# Binding a helical face of a Thermomonosporaceae ester cyclase

An arginine stands out from one helix of this ester cyclase from Thermomonosporaceae, a long, charged side chain with small alanines nearby and hydrophobic residues beyond them. The binder facing it is a helical minibinder of 76 residues. All structures here are predictions, and every effect on binding is inferred from those models rather than measured.

Target sequence: MAVDGDAADAERLGDLLHDAFNAHDHAAEGVFTPDFRSHPLGTTGPEAVTRAWTALHAVHPEARVVVEDLLVDGDRAAVRTSVHGTGTPEPPTILEIVHTRDGRVAEVWGLTDLTSRTPPR

Starting binder: MSKEEIMEEIIKRAVKVGKKRIKEQGYKKDLDVVFAFPAAEPELDFSDLRKKGFTEEELDEITERIARELKKVINQ

The two are predicted to dock like this:
Amino acid sequence: MAVDGDAADAERLGDLLHDAFNAHDHAAEGVFTPDFRSHPLGTTGPEAVTRAWTALHAVHPEARVVVEDLLVDGDRAAVRTSVHGTGTPEPPTILEIVHTRDGRVAEVWGLTDLTSRTPPR
Amino acid sequence: MSKEEIMEEIIKRAVKVGKKRIKEQGYKKDLDVVFAFPAAEPELDFSDLRKKGFTEEELDEITERIARELKKVINQ
């Protein structure tokens, strides 16, 4: 039976993304596919993304990700998140395109806060 | 090399790579530690460290120490 209700699919994906973005340590294996690909990090597999979030939490133990905006189309989503608990007056923003597979995050493209780099050449 | 010596050498090399990334990319915000961290570099092939008997807790310590050093560089 086909899954009915775009609203239910969006809610489920929002929950998955919340878990994915706040996953650190070893809990990430249930959130990401084994062949997960992160284009921003240039990595494959859940371990590299786990290490990157472990690195963030080492410097900001209270950091957490909040899904601010979510547009879902089947197994793909555009998501805007913010990172709270980093001590800045305005939480940094992450913009991402996410693909899911078998109820887990399979691939992500993304940009972080557009003001965090040196001026463009 | 002892486990401690291996750990220190890996941290030193990873921090060197991350400092280079910070300088080249102009990373200035604490979230940027995620991108300065050299997760894809051969120096951080944790499968080899697991074969040498490093625990997940020890691998987390390596990760955390690298991150703290890179935060210092970003905040300078």

The arginine is the target's Arg51. At the start, the binder's Phe37, Phe46 and Thr63 lie against it, and the binder's Arg50 forms a salt bridge with the target's Glu47. Binder helix 2 also covers the target's Leu41, Leu56 and His60, while helix 4 runs past Ala55, Ala58 and Val59. Each round mutates the best design so far, called the parent sequence, and is compared with it.

## The target's Leu114, His60 and Leu56

Round 1 combines K29H, V34P and F37Y, and is predicted to bind better. In a binder loop, Lys29 only grazes the target, whereas His29 rests against the target's Leu114. On helix 2, Pro34 keeps valine's contact with the target's Leu56 and adds Ala52, while Tyr37 covers Arg51 and Ala55 as phenylalanine does. The added nonpolar contact may help, but no single mutation can take the credit. All three enter the parent sequence.

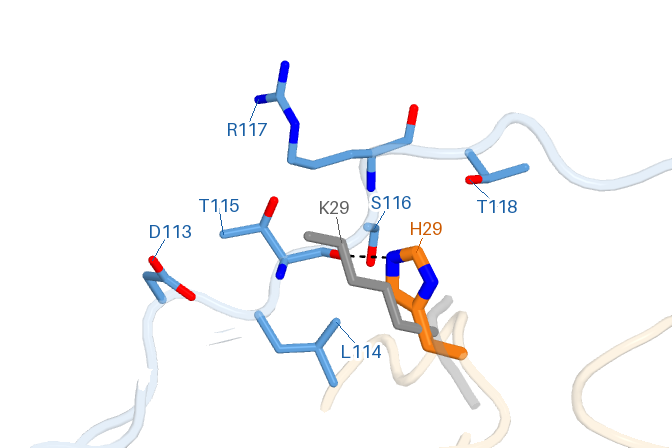
K29H near the target's Asp113, Leu114 and Thr115, with the old side chain in gray, the new one in orange and target residues in blue. Dashes in these pictures mark polar contacts in a single prediction; only those that persist from model to model count as bonds in the text.

In round 2, D30H is predicted to diminish binding. Asp30, on binder helix 2, already touches the target's His60, and histidine adds a hydrogen bond to it. However, the binder's neighboring Leu31 loses the target's Pro92, so the ring may gain its bond at the expense of nearby packing. Asp30 stays.

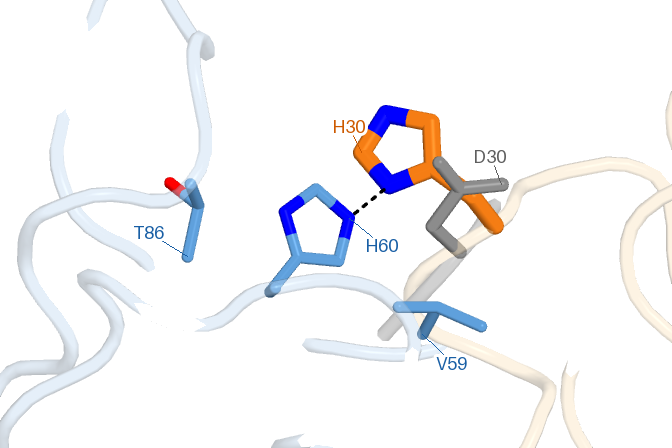
D30H with the target's Val59, His60 and Thr86.

Round 3 brings P34I, F35I and E56M, and predicted binding is far worse. In the parent sequence, Pro34 meets the target's Ala52 and Leu56, Phe35 covers Pro40 and Leu41, and Glu56 on helix 4 forms a salt bridge with Arg51. The variant has no reliable placement on the target, so its contacts cannot be read. Losing an aromatic ring or an acid could each matter, and all three mutations are dropped.

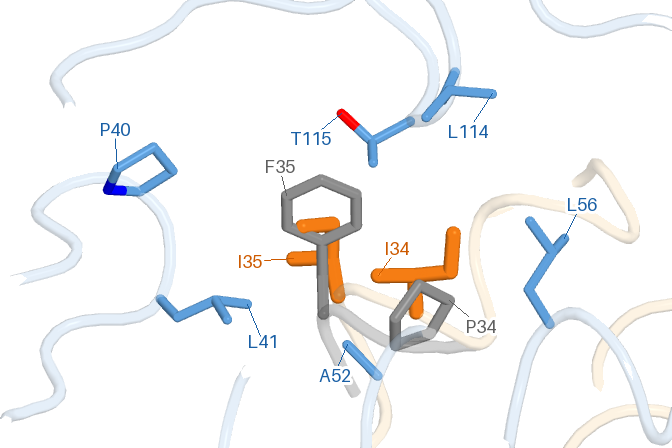
P34I and F35I with the target's Pro40, Leu41, Ala52 and Leu56.

## The target's Glu47, Arg51 and Ala55

With F46Y, R50T and R68N, round 4 is predicted to bind much worse. On binder helix 3, Tyr46 keeps the contact with Arg51 and adds Glu47, but the short, neutral Thr50 gives up arginine's salt bridge to Glu47. The binder's Thr63 also slips off Arg51. Position 68 only skims the target's Ala58 and Val59 with either residue. The lost charge pair is a plausible cause, though it is not tested alone, and the set is discarded.

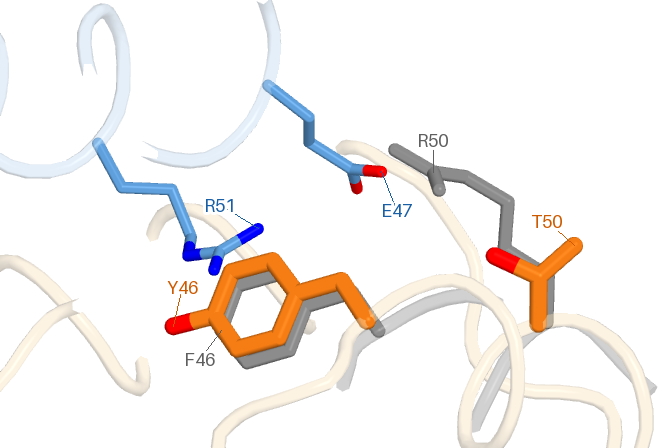
F46Y and R50T beside the target's Glu47 and Arg51.

A67M alone, in round 5, is predicted to diminish binding sharply. Ala67 on helix 4 sits against the target's Ala55, and methionine reaches Ala58 as well. Helix 2 forms new contacts with the target's Thr88 and Ser116 but loses those with His60, Pro92 and Ala52. This suggests that the longer side chain lacks room and pushes the binder out of its seat. Alanine is retained.

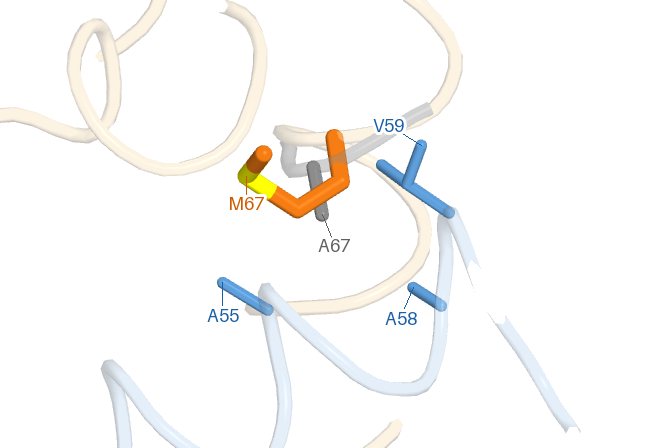
A67M facing the target's Ala55, Ala58 and Val59.

Round 6 tries D32E, Y37L and L59W, which together are predicted to bind worse. Glu32 reaches the target's Leu114 and Thr115, Leu37 keeps tyrosine's partners Arg51 and Ala55, and Trp59 presses on Arg51 where leucine only brushes it. Meanwhile, the binder's Glu56 and Asp60 lose their salt bridges to Arg51. Tryptophan may be crowding these acids out, or the ring at 37 may be missed. The parent sequence is unchanged.

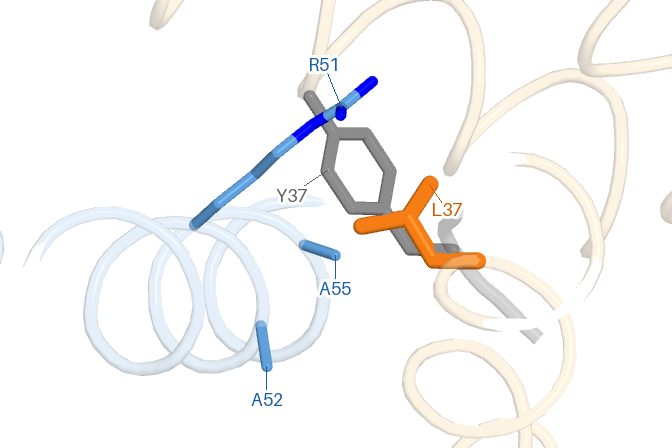
Y37L with the target's Arg51, Ala52 and Ala55.

## The target's Leu41 and the Ala55 to Val59 surface

In round 7, P38A is predicted to boost binding. Pro38 on helix 2 has no consistent partner, while alanine touches the target's Leu41. The binder's Glu41 also gains the target's Ala48, and Phe46 gains Glu47. Alanine restores a backbone NH and suits a helix, which may let this stretch settle closer. The mutation is carried forward.

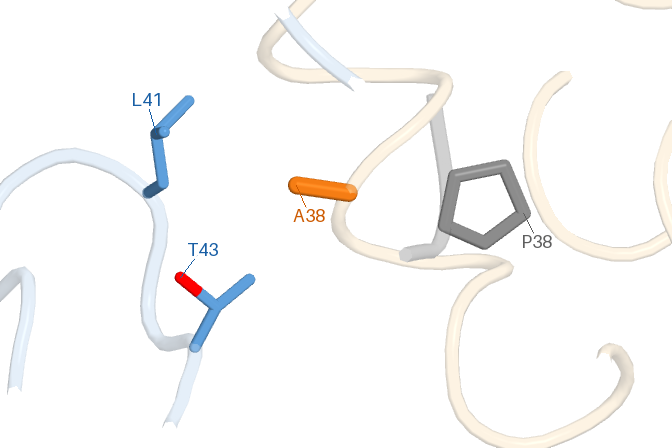
P38A near the target's Leu41 and Thr43.

Predicted binding is far worse in round 8, which combines Q25N, A67R and R68N. No dependable complex emerges. In the parent sequence, Gln25 on helix 1 and Arg68 on helix 4 hardly meet the target, while Ala67 lies directly on its Ala55. A long arginine at 67 is a natural suspect after the methionine result, but R68N now appears in two poor variants and cannot be cleared. None is kept.

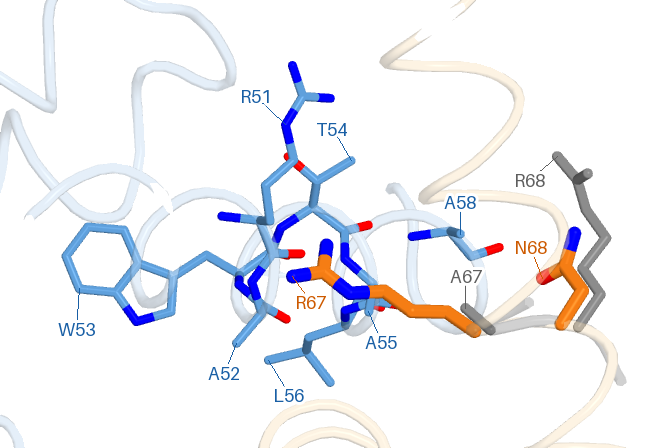
A67R and R68N, with the variant laid onto the earlier design's pose, near the target's Thr54, Ala55 and Ala58.

Round 9 makes A67G, and the design is predicted to bind better. Glycine gives up alanine's firm contact with the target's Ala55 and only skirts Ala55 and Val59. Elsewhere, the binder's Thr63 gains a hydrogen bond to Arg51 and Leu31 regains the target's Val83, though Val33 loses Val59. Glycine usually costs helix stability, but here removing the methyl group seems to allow a better fit. Gly67 joins the parent sequence.

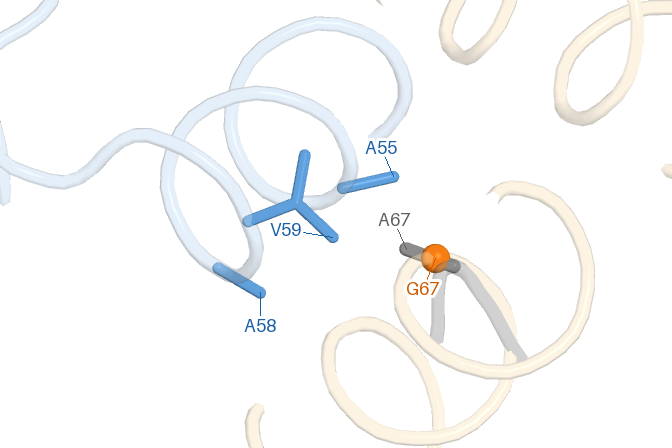
A67G opposite the target's Ala55, Ala58 and Val59.

## The flanks of the target's Arg51

Y37F, in round 10, leaves predicted binding about the same. Both rings cover the target's Arg51, Ala52 and Ala55, so the hydroxyl appears to add little. Tyr37 remains.

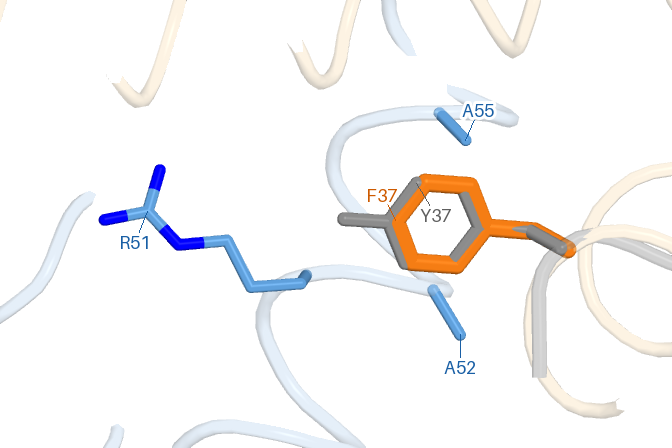
Y37F over the target's Arg51, Ala52 and Ala55.

Round 11 changes helix 4 with L59R, E64Q and R68K, and is predicted to bind about as well as the parent sequence. Arg59 loses the backbone hydrogen bond that Leu59 makes with the target's Arg51. Gln64 stays on Ala58, and Lys68 adds Ala58 to arginine's contact with Val59. The binder's Glu56 loses its salt bridge to Arg51 while its Glu41 forms one, so one acid may substitute for another. The mutations are not adopted.

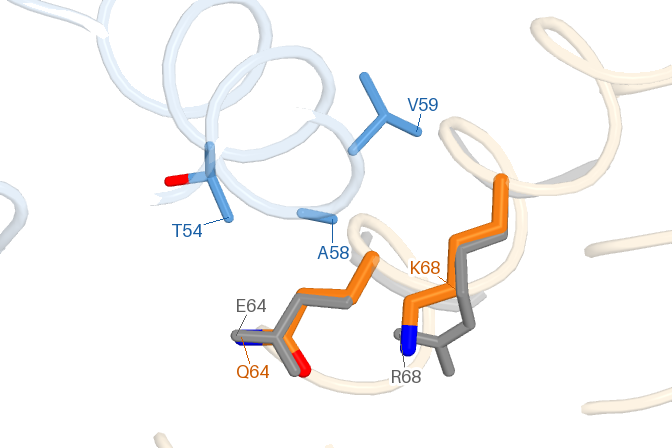
R68K and E64Q with the target's Thr54, Ala58 and Val59.

Q25E, F46Y and E64R make no clear difference to predicted binding in round 12. Position 25 stays off the target, Tyr46 keeps Arg51 but loses Glu47, and Arg64 touches Ala58 as glutamate does. The parent sequence stands. Tyrosine's tolerance here points toward R50T or R68N as the problem in round 4.

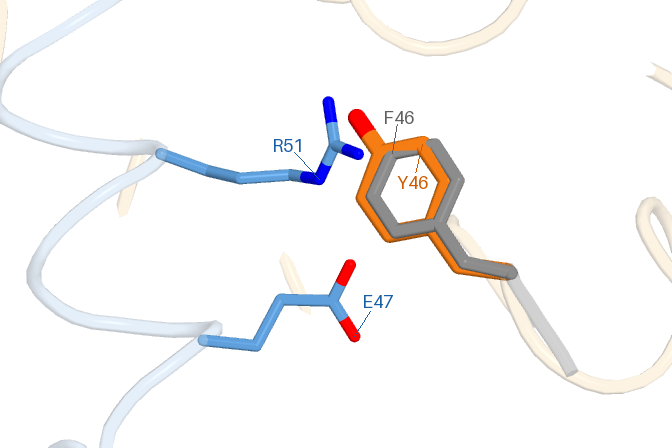
F46Y beside the target's Glu47 and Arg51.

In round 13, F46W is predicted to leave binding essentially unchanged. Tryptophan lies along the target's Glu47 and Arg51 just as phenylalanine does, so the larger ring finds no new partner. Phe46 is kept.

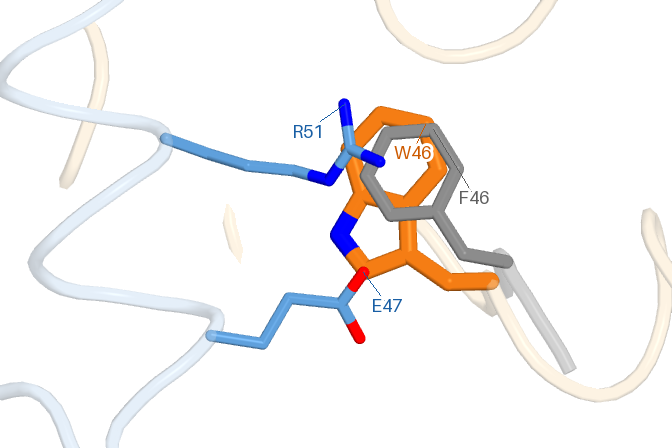
F46W against the target's Glu47 and Arg51.

Round 14 combines D32S, Y37F and T63L, and is predicted to bind worse. Ser32 makes a hydrogen bond to the backbone of the target's Leu114, where aspartate has no lasting contact, and Phe37 keeps tyrosine's partners. Leu63 loses threonine's hydrogen bond to Arg51 and its contact with Ala55, and the binder's Leu31 leaves the target's Val83 and Pro92. Since Y37F alone is neutral, suspicion falls on the other two, especially the bulkier, nonpolar residue at 63. The set is dropped.

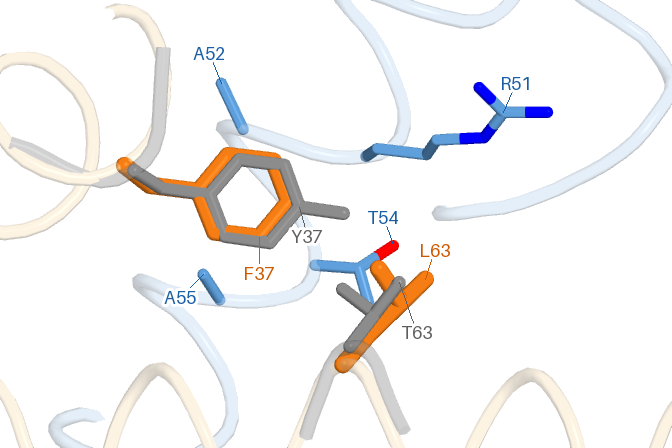
Y37F and T63L around the target's Arg51, Ala52, Thr54 and Ala55.

## The target's Leu56 and Ala58

Predicted binding holds level with P34V in round 15. Valine keeps proline's contacts with the target's Ala52 and Leu56 and adds Leu41 and Trp53. The contacts do not explain why this brings no gain. Pro34 stays, although either compact hydrophobic residue appears to fit.

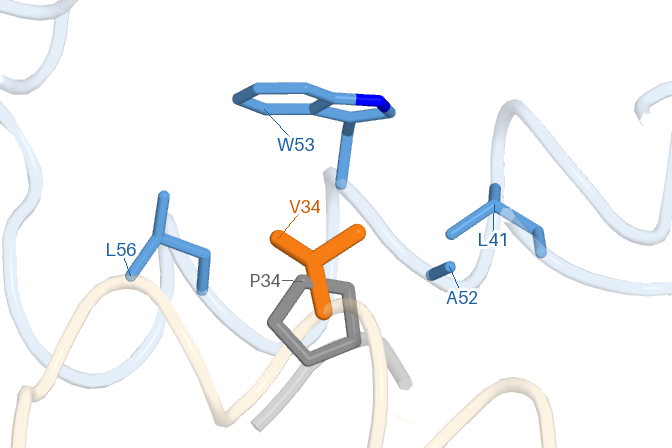
P34V among the target's Leu41, Ala52, Trp53 and Leu56.

Round 16 tests E64Q alone, with little effect on predicted binding. Glutamine touches the target's Ala58 as glutamate does, and the binder's Phe46 loses Glu47 at no evident cost. Glu64 is retained.

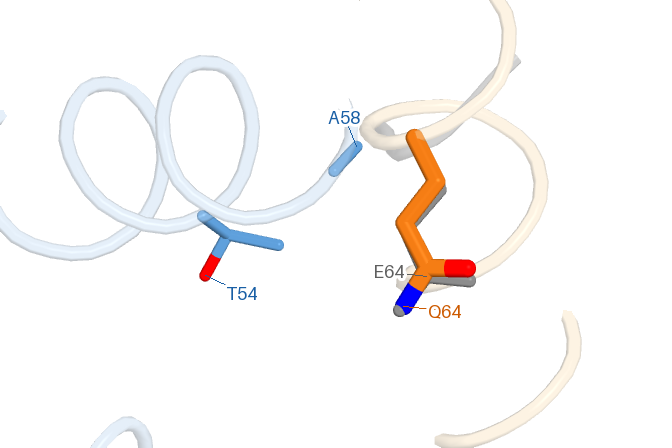
E64Q near the target's Thr54 and Ala58.

E64R, in round 17, is predicted to bind about equally well. Arginine keeps the same contact with the target's Ala58, which probably depends on the nonpolar stem that all three side chains share rather than on charge. Glu64 again stays.

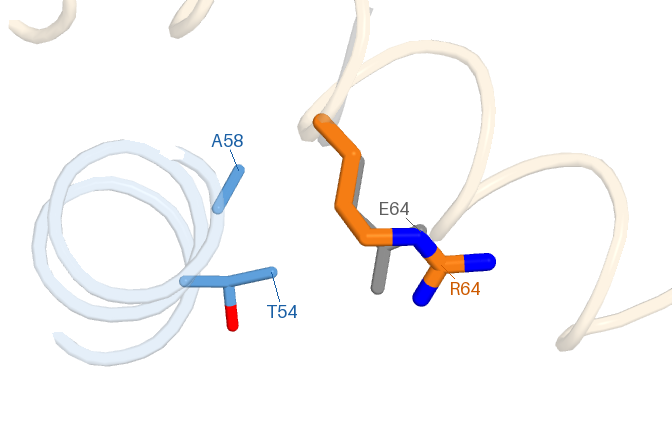
E64R near the target's Thr54 and Ala58.

## The whole interface

The best design is the one from round 9, carrying K29H, V34P, F37Y, P38A and A67G. It has a confidently modelled interface and is predicted to bind far better than the starting binder.

Final binder: MSKEEIMEEIIKRAVKVGKKRIKEQGYKHDLDVPFAYAAAEPELDFSDLRKKGFTEEELDEITERIGRELKKVINQ

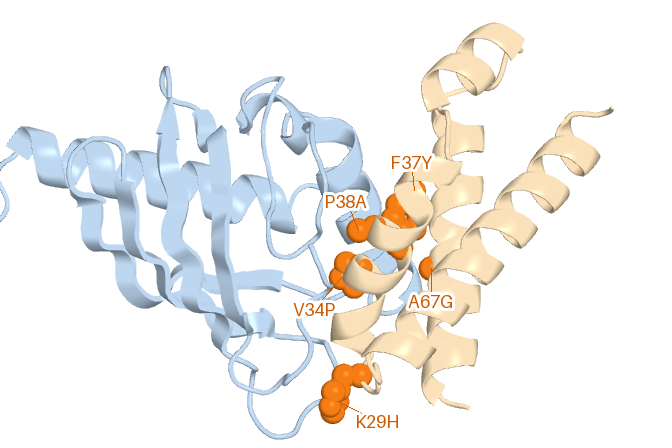
The final complex, with the target in pale blue, the binder in pale orange and side chains that differ from the start as orange spheres.

The predictions favor surrounding the target's Arg51 with both rings and polar groups. That means aromatic residues at binder positions 37 and 46, threonine at 63, and acids within reach, here Glu56 and Asp60. The binder's Arg50 supplies the opposite charge for the target's Glu47 and is best preserved.

On helix 2, the favored design places Leu31 against the target's Leu56, Val83 and Pro92, with Asp30 beside His60. It uses proline or valine at 34, and Phe35 and Ala38 over the target's Leu41. Opposite the target's Ala55, the models prefer the smallest residue at binder position 67, with glycine ahead of alanine. Position 64 accepts long side chains of either charge or none.

The clearest things to avoid are a long side chain at 67, histidine at 30 and a return to proline at 38. Leucine at 63, tryptophan at 59, asparagine at 68 and the loss of Phe35 or Arg50 deserve caution, though each is seen only in combination. On this surface, an added contact is not enough for a predicted gain, and variants that displace existing packing often fare worse.